# Mutating a minibinder against a YjgF-family protein

A glycine, the one residue with no side chain, sits in a helix in the middle of this binding site, flanked by a tyrosine and a methionine. The target is a putative translation initiation inhibitor of the YjgF family from *Cryptosporangium arvum*, and the binder is a 66-residue miniprotein. All structures and binding effects here are predictions from modeling, not measurements.

Target sequence: MNIQRTAINPSTWSAELGFHQGELVSGHTRTLYVSGQTATSADGKPQHDDDMAAQLALSLDNLAAVLDRAGMTFANLVRLNVYTTDVDLLFAHYGMIPARLGTATTTTMLGVTRLAIPSLLVELEGTAVS

Starting binder: SDEEIEEIAIEILEENGFDEDDYYDVVVANNKVWIGFKRPIGDKKAEIKEDFKERGLKVVIFEYNR

Co-folded model of the target and the binder:
């Protein structure tokens, strides 16, 4: 399959922050929608209370596990939504995201009052194609 | 290599008076160095960006503001 991914950046500011303003995707045949992933163990229990870095790491691991089960990797990810209860603290750990993703994606980050489980600090929602 | 770039980044931080207690991590990814400081660093932010530029490197700096 010859997937075409074209970054769409009318301005330059997003490139300085490591993401695309838009991305046009064509030629794919499968779309994976990934529900919000959090720092949750295999049996559904929240982990790493009060630890943003550990929660982000486990959330990324859980996202990777969903991708893997679909025969995909982070290279297939075209969209990432990041929800957090502490935007400034998440940004202080932000480098963890590009380190796992490997390339820029389209990204939205939002601060929220709380996640569904009160001890969780970050939630990752994604869309991947192949 | 990413290891060489990380070593340069740590060197720049030390030359500007910072050690591992001042930041959460130093990450090399997407042809950039990502640094998350535990607190605002004032005028040092611009100085560090210039030091990276002199080495031909790009840096993204975040500061935790509480």
């Amino acid at each position: 399959m010859n997937i075409q991914r074209t970054a769409i950046n009318p301005s330059t500011w997003s490139a300085e922050l490591g993401f695309h303003q838009g991305e046009l995707v064509s030629g794919h045949t499968r779309t994976l929608y990934v529900s919000g992933q959090t720092a949750t163990s295999a049996d559904g229990k929240p982990q790493h209370d009060d630890d943003m870095a550990a929660q982000l790491a486990l959330s990324l691991d859980n996202l990777a596990a969903v991708l893997d089960r679909a025969g995909m990797t982070f290279a297939n990810l075209v969209r990432l939504n990041v929800y957090t209860t502490d935007v400034d603290l998440l940004f202080a750990h932000y480098g963890m995201i590009p380190a796992r993703l490997g390339t820029a994606t389209t990204t939205t980050m939002l601060g929220v009052t709380r996640l569904a489980i009160p001890s969780l600090l970050v939630e990752l929602e994604g869309t991947a194609v192949s | 290599s990413d290891e060489e770039i990380e070593e340069i980044a740590i060197e720049i931080l030390e030359e500007n008076g910072f050690d591992e207690d001042d930041y959460y991590d130093v990450v090399v990814a997407n042809n950039k160095v990502w640094i998350g400081f535990k607190r605002p660093i004032g005028d040092k932010k611009a100085e560090i960006k210039e030091d990276f530029k002199e080495r031909g490197l790009k840096v993204v700096i975040f500061e935790y503001n509480r």

Each variant was made from the template, meaning the best design up to that point, and compared with it.

## 1. N30L

Binder Asn30, in a loop, only grazed target Gly18, Pro98, Gly102, Thr103 and Ala104. Modeling indicated that N30L helped binding. Leucine settled against Gly18, Pro98, Gly102 and Thr103, probably because a nonpolar side chain could cover this patch without the cost of stripping water from an amide. This variant became the template.

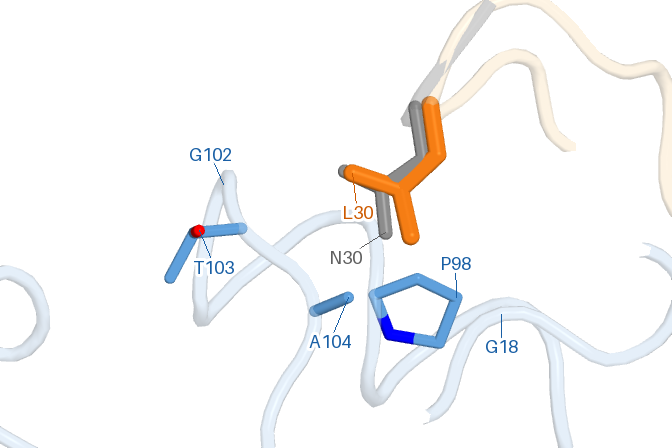
N30L near target Gly18, Pro98 and Thr103, with the old side chain gray, the new one orange and target residues blue. These views use one predicted model apiece and draw its polar contacts as dashes; the text goes by what most predictions agree on, which may be fewer bonds.

## 2. V27L + A29L + Y64H

On the binder's first strand, Val27 touched target Gly95, and Ala29 touched Pro98 and Ala99. Binder Tyr64, in a loop, hydrogen-bonded to target Asp86 and lay against Asp88 and Leu89. V27L + A29L + Y64H yielded a binder predicted to grip far less firmly. No reliable bound structure emerged, and no single mutation could be blamed. The template was kept.

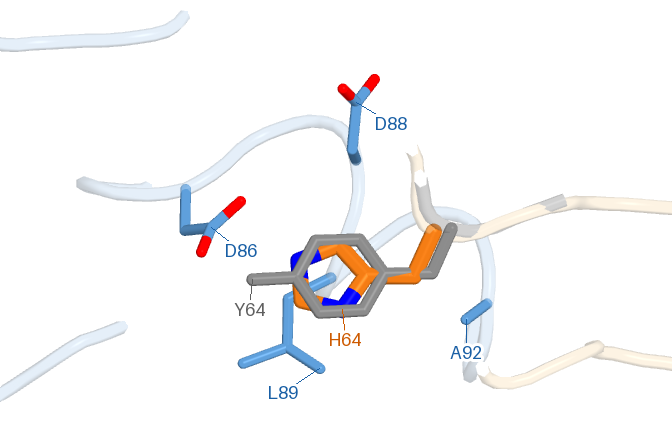
Y64H beside target Asp86, Asp88 and Leu89.

## 3. V27Y

Binder Val27 reached only target Gly95. With V27Y in place, the binder was predicted to bind better. Tyrosine kept that contact and extended to Met96 and Ala99. Glycine leaves a helix surface open, and a broad ring likely covered it better than a short valine. The mutation was carried forward.

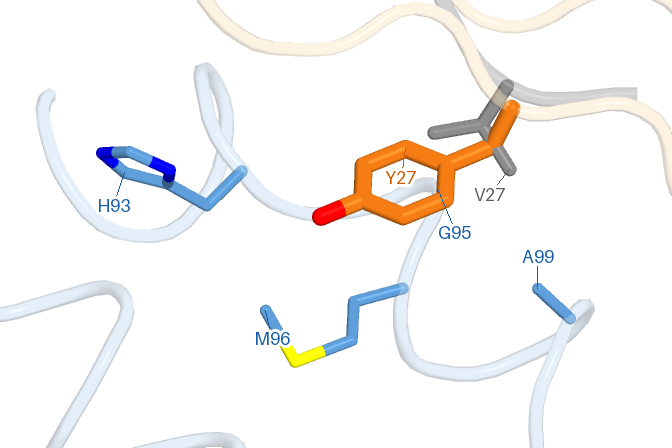
V27Y beside target Gly95, Met96 and Ala99.

## 4. F62Y

Binder Phe62, on the third strand, rested against target Phe91 and Tyr94. F62Y neither helped nor hurt predicted binding. Tyrosine met the same aromatic partners, suggesting that the added hydroxyl mattered little. The template kept phenylalanine.

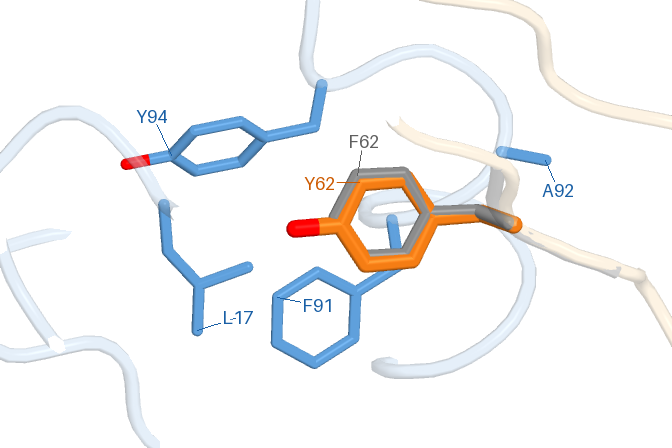
F62Y beside target Phe91 and Tyr94.

## 5. D51S + F62Y + Y64L

Binder Asp51, in the second helix, had no lasting target contact. Phe62 met target Phe91 and Tyr94, while Tyr64 met Asp86, Asp88 and Leu89. D51S + F62Y + Y64L gave a firmer predicted grip.

Ser51 stayed off the interface, and Tyr62 kept the same partners. Leu64 gave up the hydrogen bond to Asp86 but still lay against Asp88 and Leu89. Since F62Y alone had been neutral, the gain plausibly came from Y64L, D51S or the combination. All three mutations entered the template.

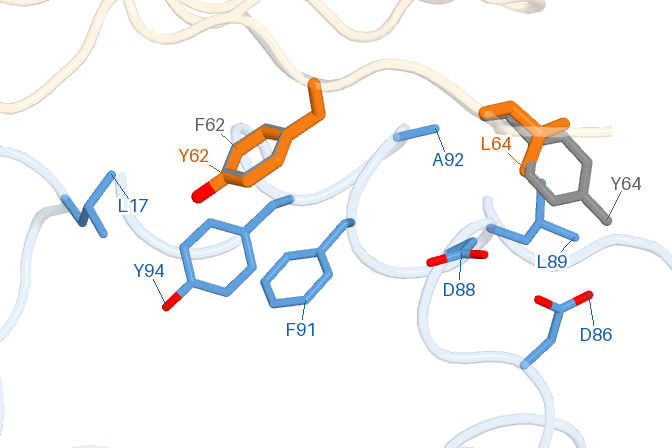
F62Y and Y64L near target Asp86, Asp88, Leu89, Phe91 and Tyr94.

## 6. R66T

Arg66, the binder's last residue, formed a salt bridge with target Asp86. With R66T in place, modeled binding was weaker. Threonine, short and uncharged, made no steady contact, so the lost charge pair was the likely cause. Arginine stayed.

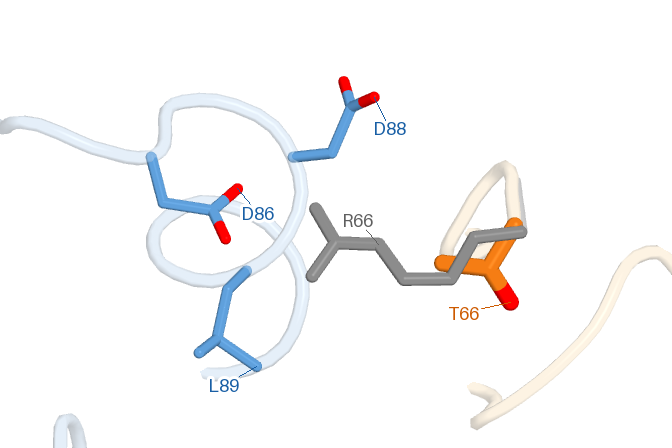
R66T near target Asp86, Asp88 and Leu89.

## 7. Y24N

Binder Tyr24, in a loop, leaned on target Ala92 and His93. The models suggested that Y24N hurt binding. Asparagine touched His93 and hydrogen-bonded to the backbone of Ala92, but that bond apparently could not replace the ring's broad surface. The template was unchanged.

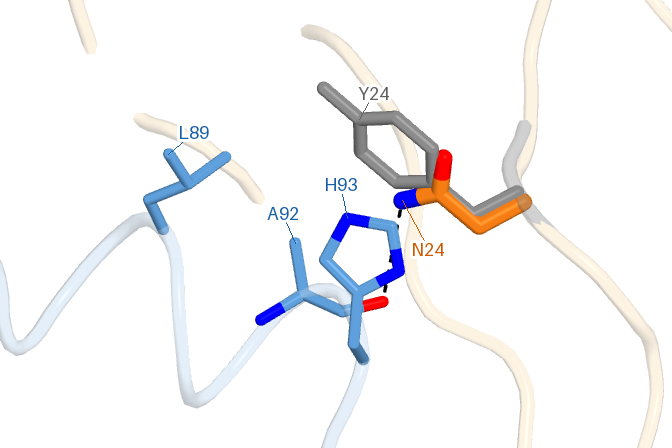
Y24N beside target Ala92 and His93.

## 8. A29N

Binder Ala29 nestled against target Pro98 and Ala99. A29N produced a binder expected to hold the target far less firmly. Asparagine kept only Pro98, and the neighboring binder Leu30 lost target Gly18, Pro98 and Thr103. Binder Lys32 gained a hydrogen bond to the backbone of target Glu16. A larger, polar group probably fitted poorly here and displaced the adjacent loop. Alanine was retained.

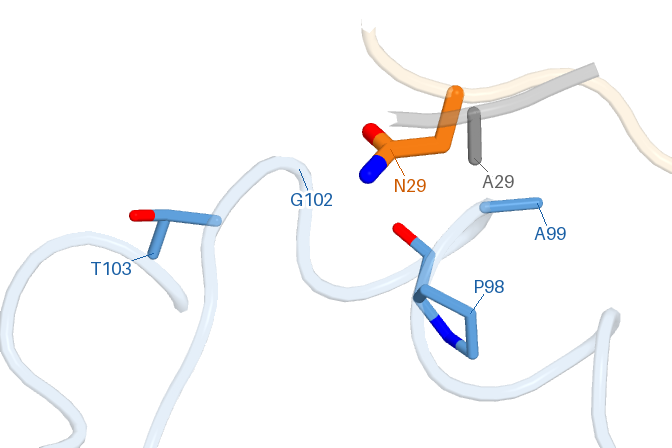
A29N beside target Pro98 and Ala99.

## 9. L30N

In the current template, binder Leu30 covered target Gly18, Pro98, Thr103 and Ala104. With L30N restoring the original residue, predicted binding fell. Asparagine merely brushed Gly102 and Thr103.

Other contacts shifted too: binder Ala29 lost target Ala99, binder Tyr62 traded target Tyr94 for a hydrogen bond to Asp88, and binder Lys32 swapped its packing against target Glu16 for a bond to that residue's backbone. Leucine seemed to help seat the whole binder, and it stayed.

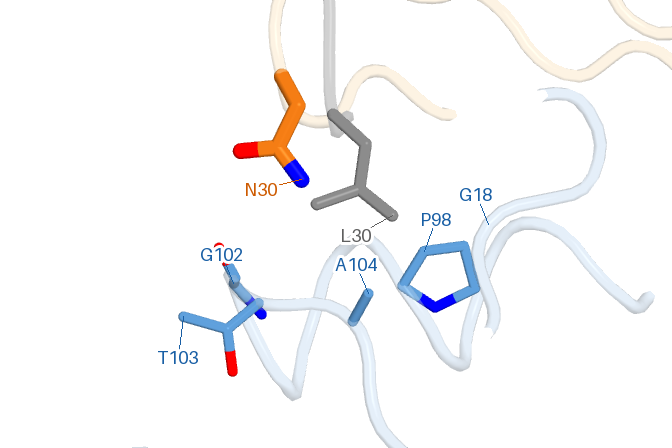
L30N near target Gly18, Pro98, Gly102 and Thr103.

## 10. L64K

Binder Leu64 lay against target Asp88 and Leu89. When modeled, L64K hurt binding. Despite the aspartates nearby, lysine touched only Leu89, and binder Arg66 lost its salt bridge to target Asp86. A second positive charge may have disturbed the existing pair without forming its own. Leucine was kept.

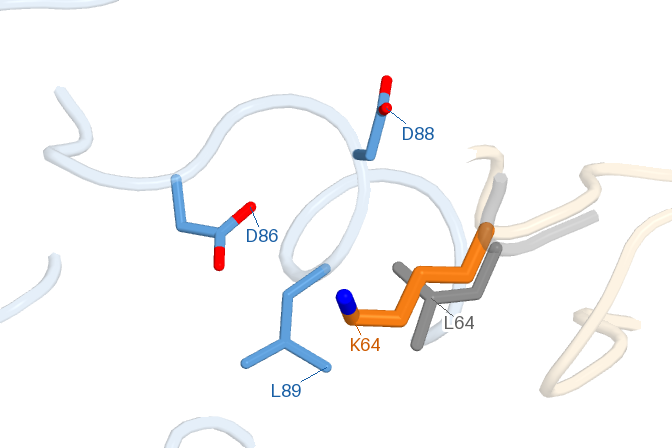
L64K near target Asp86, Asp88 and Leu89.

## 11. Y27V + K32G + W34V

Binder Tyr27 covered target Gly95, Met96 and Ala99. On the binder's second strand, Lys32 hydrogen-bonded to the backbone of target Ala15 and touched Glu16, while Trp34 spanned Leu17, Gly18, Tyr94, Gly95 and Pro98. Y27V + K32G + W34V left a far weaker predicted grip. The models gave no dependable binding position. Shrinking all three side chains presumably removed much of the interface, though their shares could not be separated. The template stood.

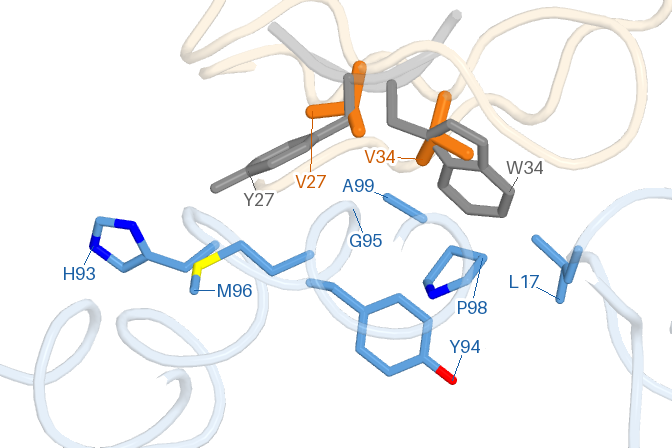
Y27V and W34V near target Leu17, Tyr94, Gly95, Met96 and Pro98.

## 12. Y24E

Binder Tyr24 sat against target Ala92 and His93. With Y24E in place, the binder was predicted to bind far worse. Glutamate touched the same residues, so the contacts did not explain the drop. Partly burying an unpaired negative charge may have added to the cost of losing the ring. Tyrosine remained.

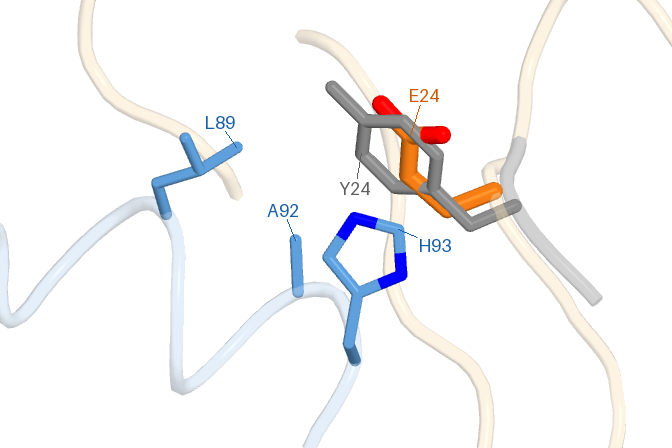
Y24E beside target Ala92 and His93.

## 13. N65A

Binder Asn65, in the terminal loop, had no persistent target contact. N65A was computed to hurt binding. Alanine made no such contact either, but the salt bridge between binder Arg66 and target Asp86 disappeared. Asparagine may have shaped the tail so that arginine could reach its partner. The mutation was dropped.

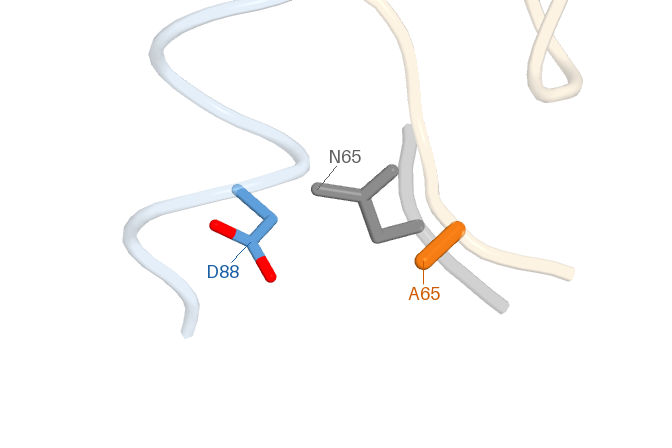
N65A near target Asp88.

## 14. Y62F

Binder Tyr62 rested against target Phe91 and Tyr94. Y62F yielded a binder expected to grip about as firmly as the template. Phenylalanine kept both partners, again suggesting that either ring would serve. The template kept tyrosine.

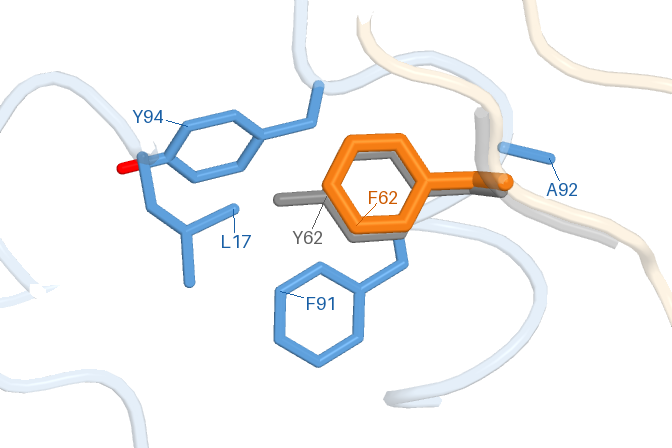
Y62F beside target Phe91 and Tyr94.

## 15. L30D

Binder Leu30 contacted target Gly18, Pro98, Thr103 and Ala104. With L30D in place, binding was worse in the models. Aspartate held no steady contact, and much as with asparagine, binder Ala29 lost target Ala99 while binder Tyr62 moved from target Tyr94 to Asp88. Aspartate branches as leucine does, so the patch probably needed nonpolar surface as well as shape. Leucine stayed.

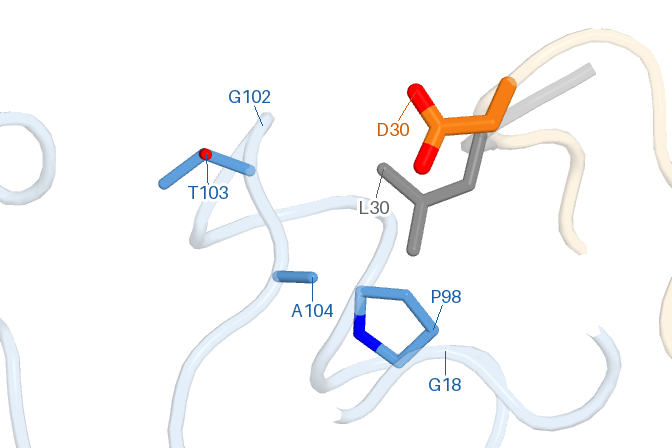
L30D near target Gly18, Pro98, Thr103 and Ala104.

## 16. A29S + K32S + K58E

Binder Ala29 met target Pro98 and Ala99, and binder Lys32 engaged target Ala15 and Glu16. Lys58, on the binder's third strand, had no stable target contact. A29S + K32S + K58E greatly hurt predicted binding.

Ser29 hydrogen-bonded to the backbone of Pro98 but lost Ala99, and neither Ser32 nor Glu58 held a contact. Binder Tyr27 shifted from target Ala99 to His93, and binder Leu30 lost target Gly18 and Pro98. The binder appeared to have slipped, though no one mutation could be singled out. The template was retained.

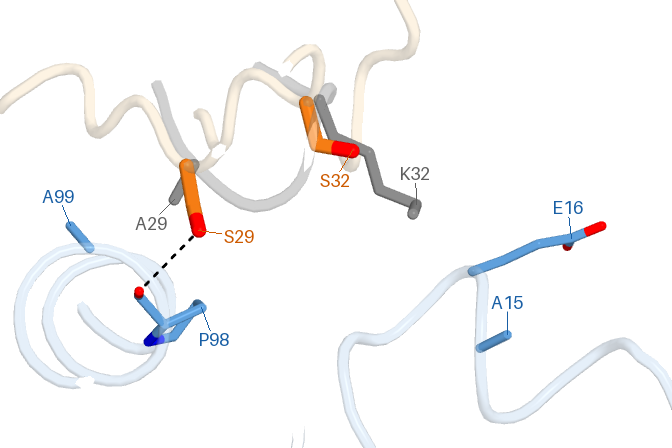
A29S and K32S near target Ala15, Glu16, Pro98 and Ala99.

## 17. Y24T

Binder Tyr24 leaned against target Ala92 and His93. Y24T gave a looser predicted grip. Threonine touched both and hydrogen-bonded to the Ala92 backbone, yet, like asparagine and glutamate, it probably offered too little flat surface. The template was unchanged.

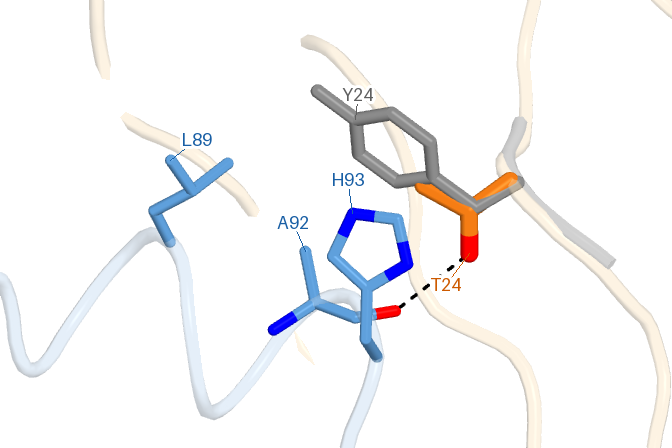
Y24T beside target Ala92 and His93.

## The resulting design

The best design was variant 5, carrying V27Y + N30L + D51S + F62Y + Y64L. Its interface was modeled with confidence, and it was predicted to bind far better than the starting binder.

Final binder: SDEEIEEIAIEILEENGFDEDDYYDVYVALNKVWIGFKRPIGDKKAEIKESFKERGLKVVIYELNR

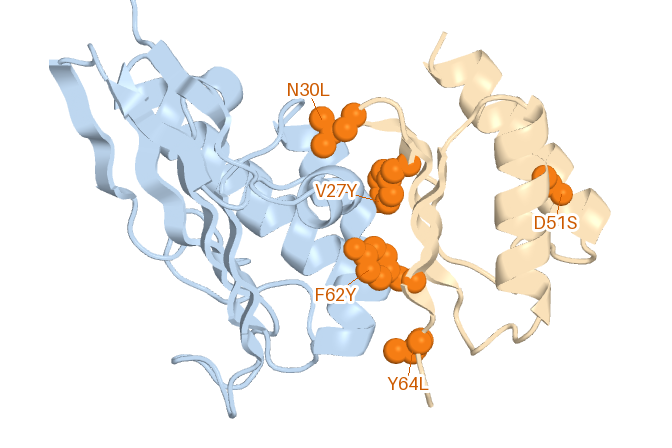
The final complex, with the target pale blue, the binder pale orange and side chains that differ from the start as orange spheres.

## What this target wants

The predictions favored aromatic side chains along the target helix around Gly95: binder Tyr24 against Ala92 and His93, Tyr27 over Gly95, Met96 and Ala99, and either tyrosine or phenylalanine at binder position 62 against Phe91 and Tyr94. Binder Trp34 spanned the center, although it was never changed alone. Near target Pro98, the models preferred a small alanine at binder position 29 and a nonpolar leucine at 30.

At the edges, they favored binder Arg66 paired with target Asp86, with Asn65 before it and Leu64 against target Leu89. Binder Lys32 reached the backbone of target Ala15, but its contribution was not isolated.

The changes to avoid, according to the predictions, were polar or acidic replacements at binder positions 24 and 30, asparagine at 29, lysine at 64, and tail mutations that broke the salt bridge. New hydrogen bonds did not make up for lost nonpolar packing.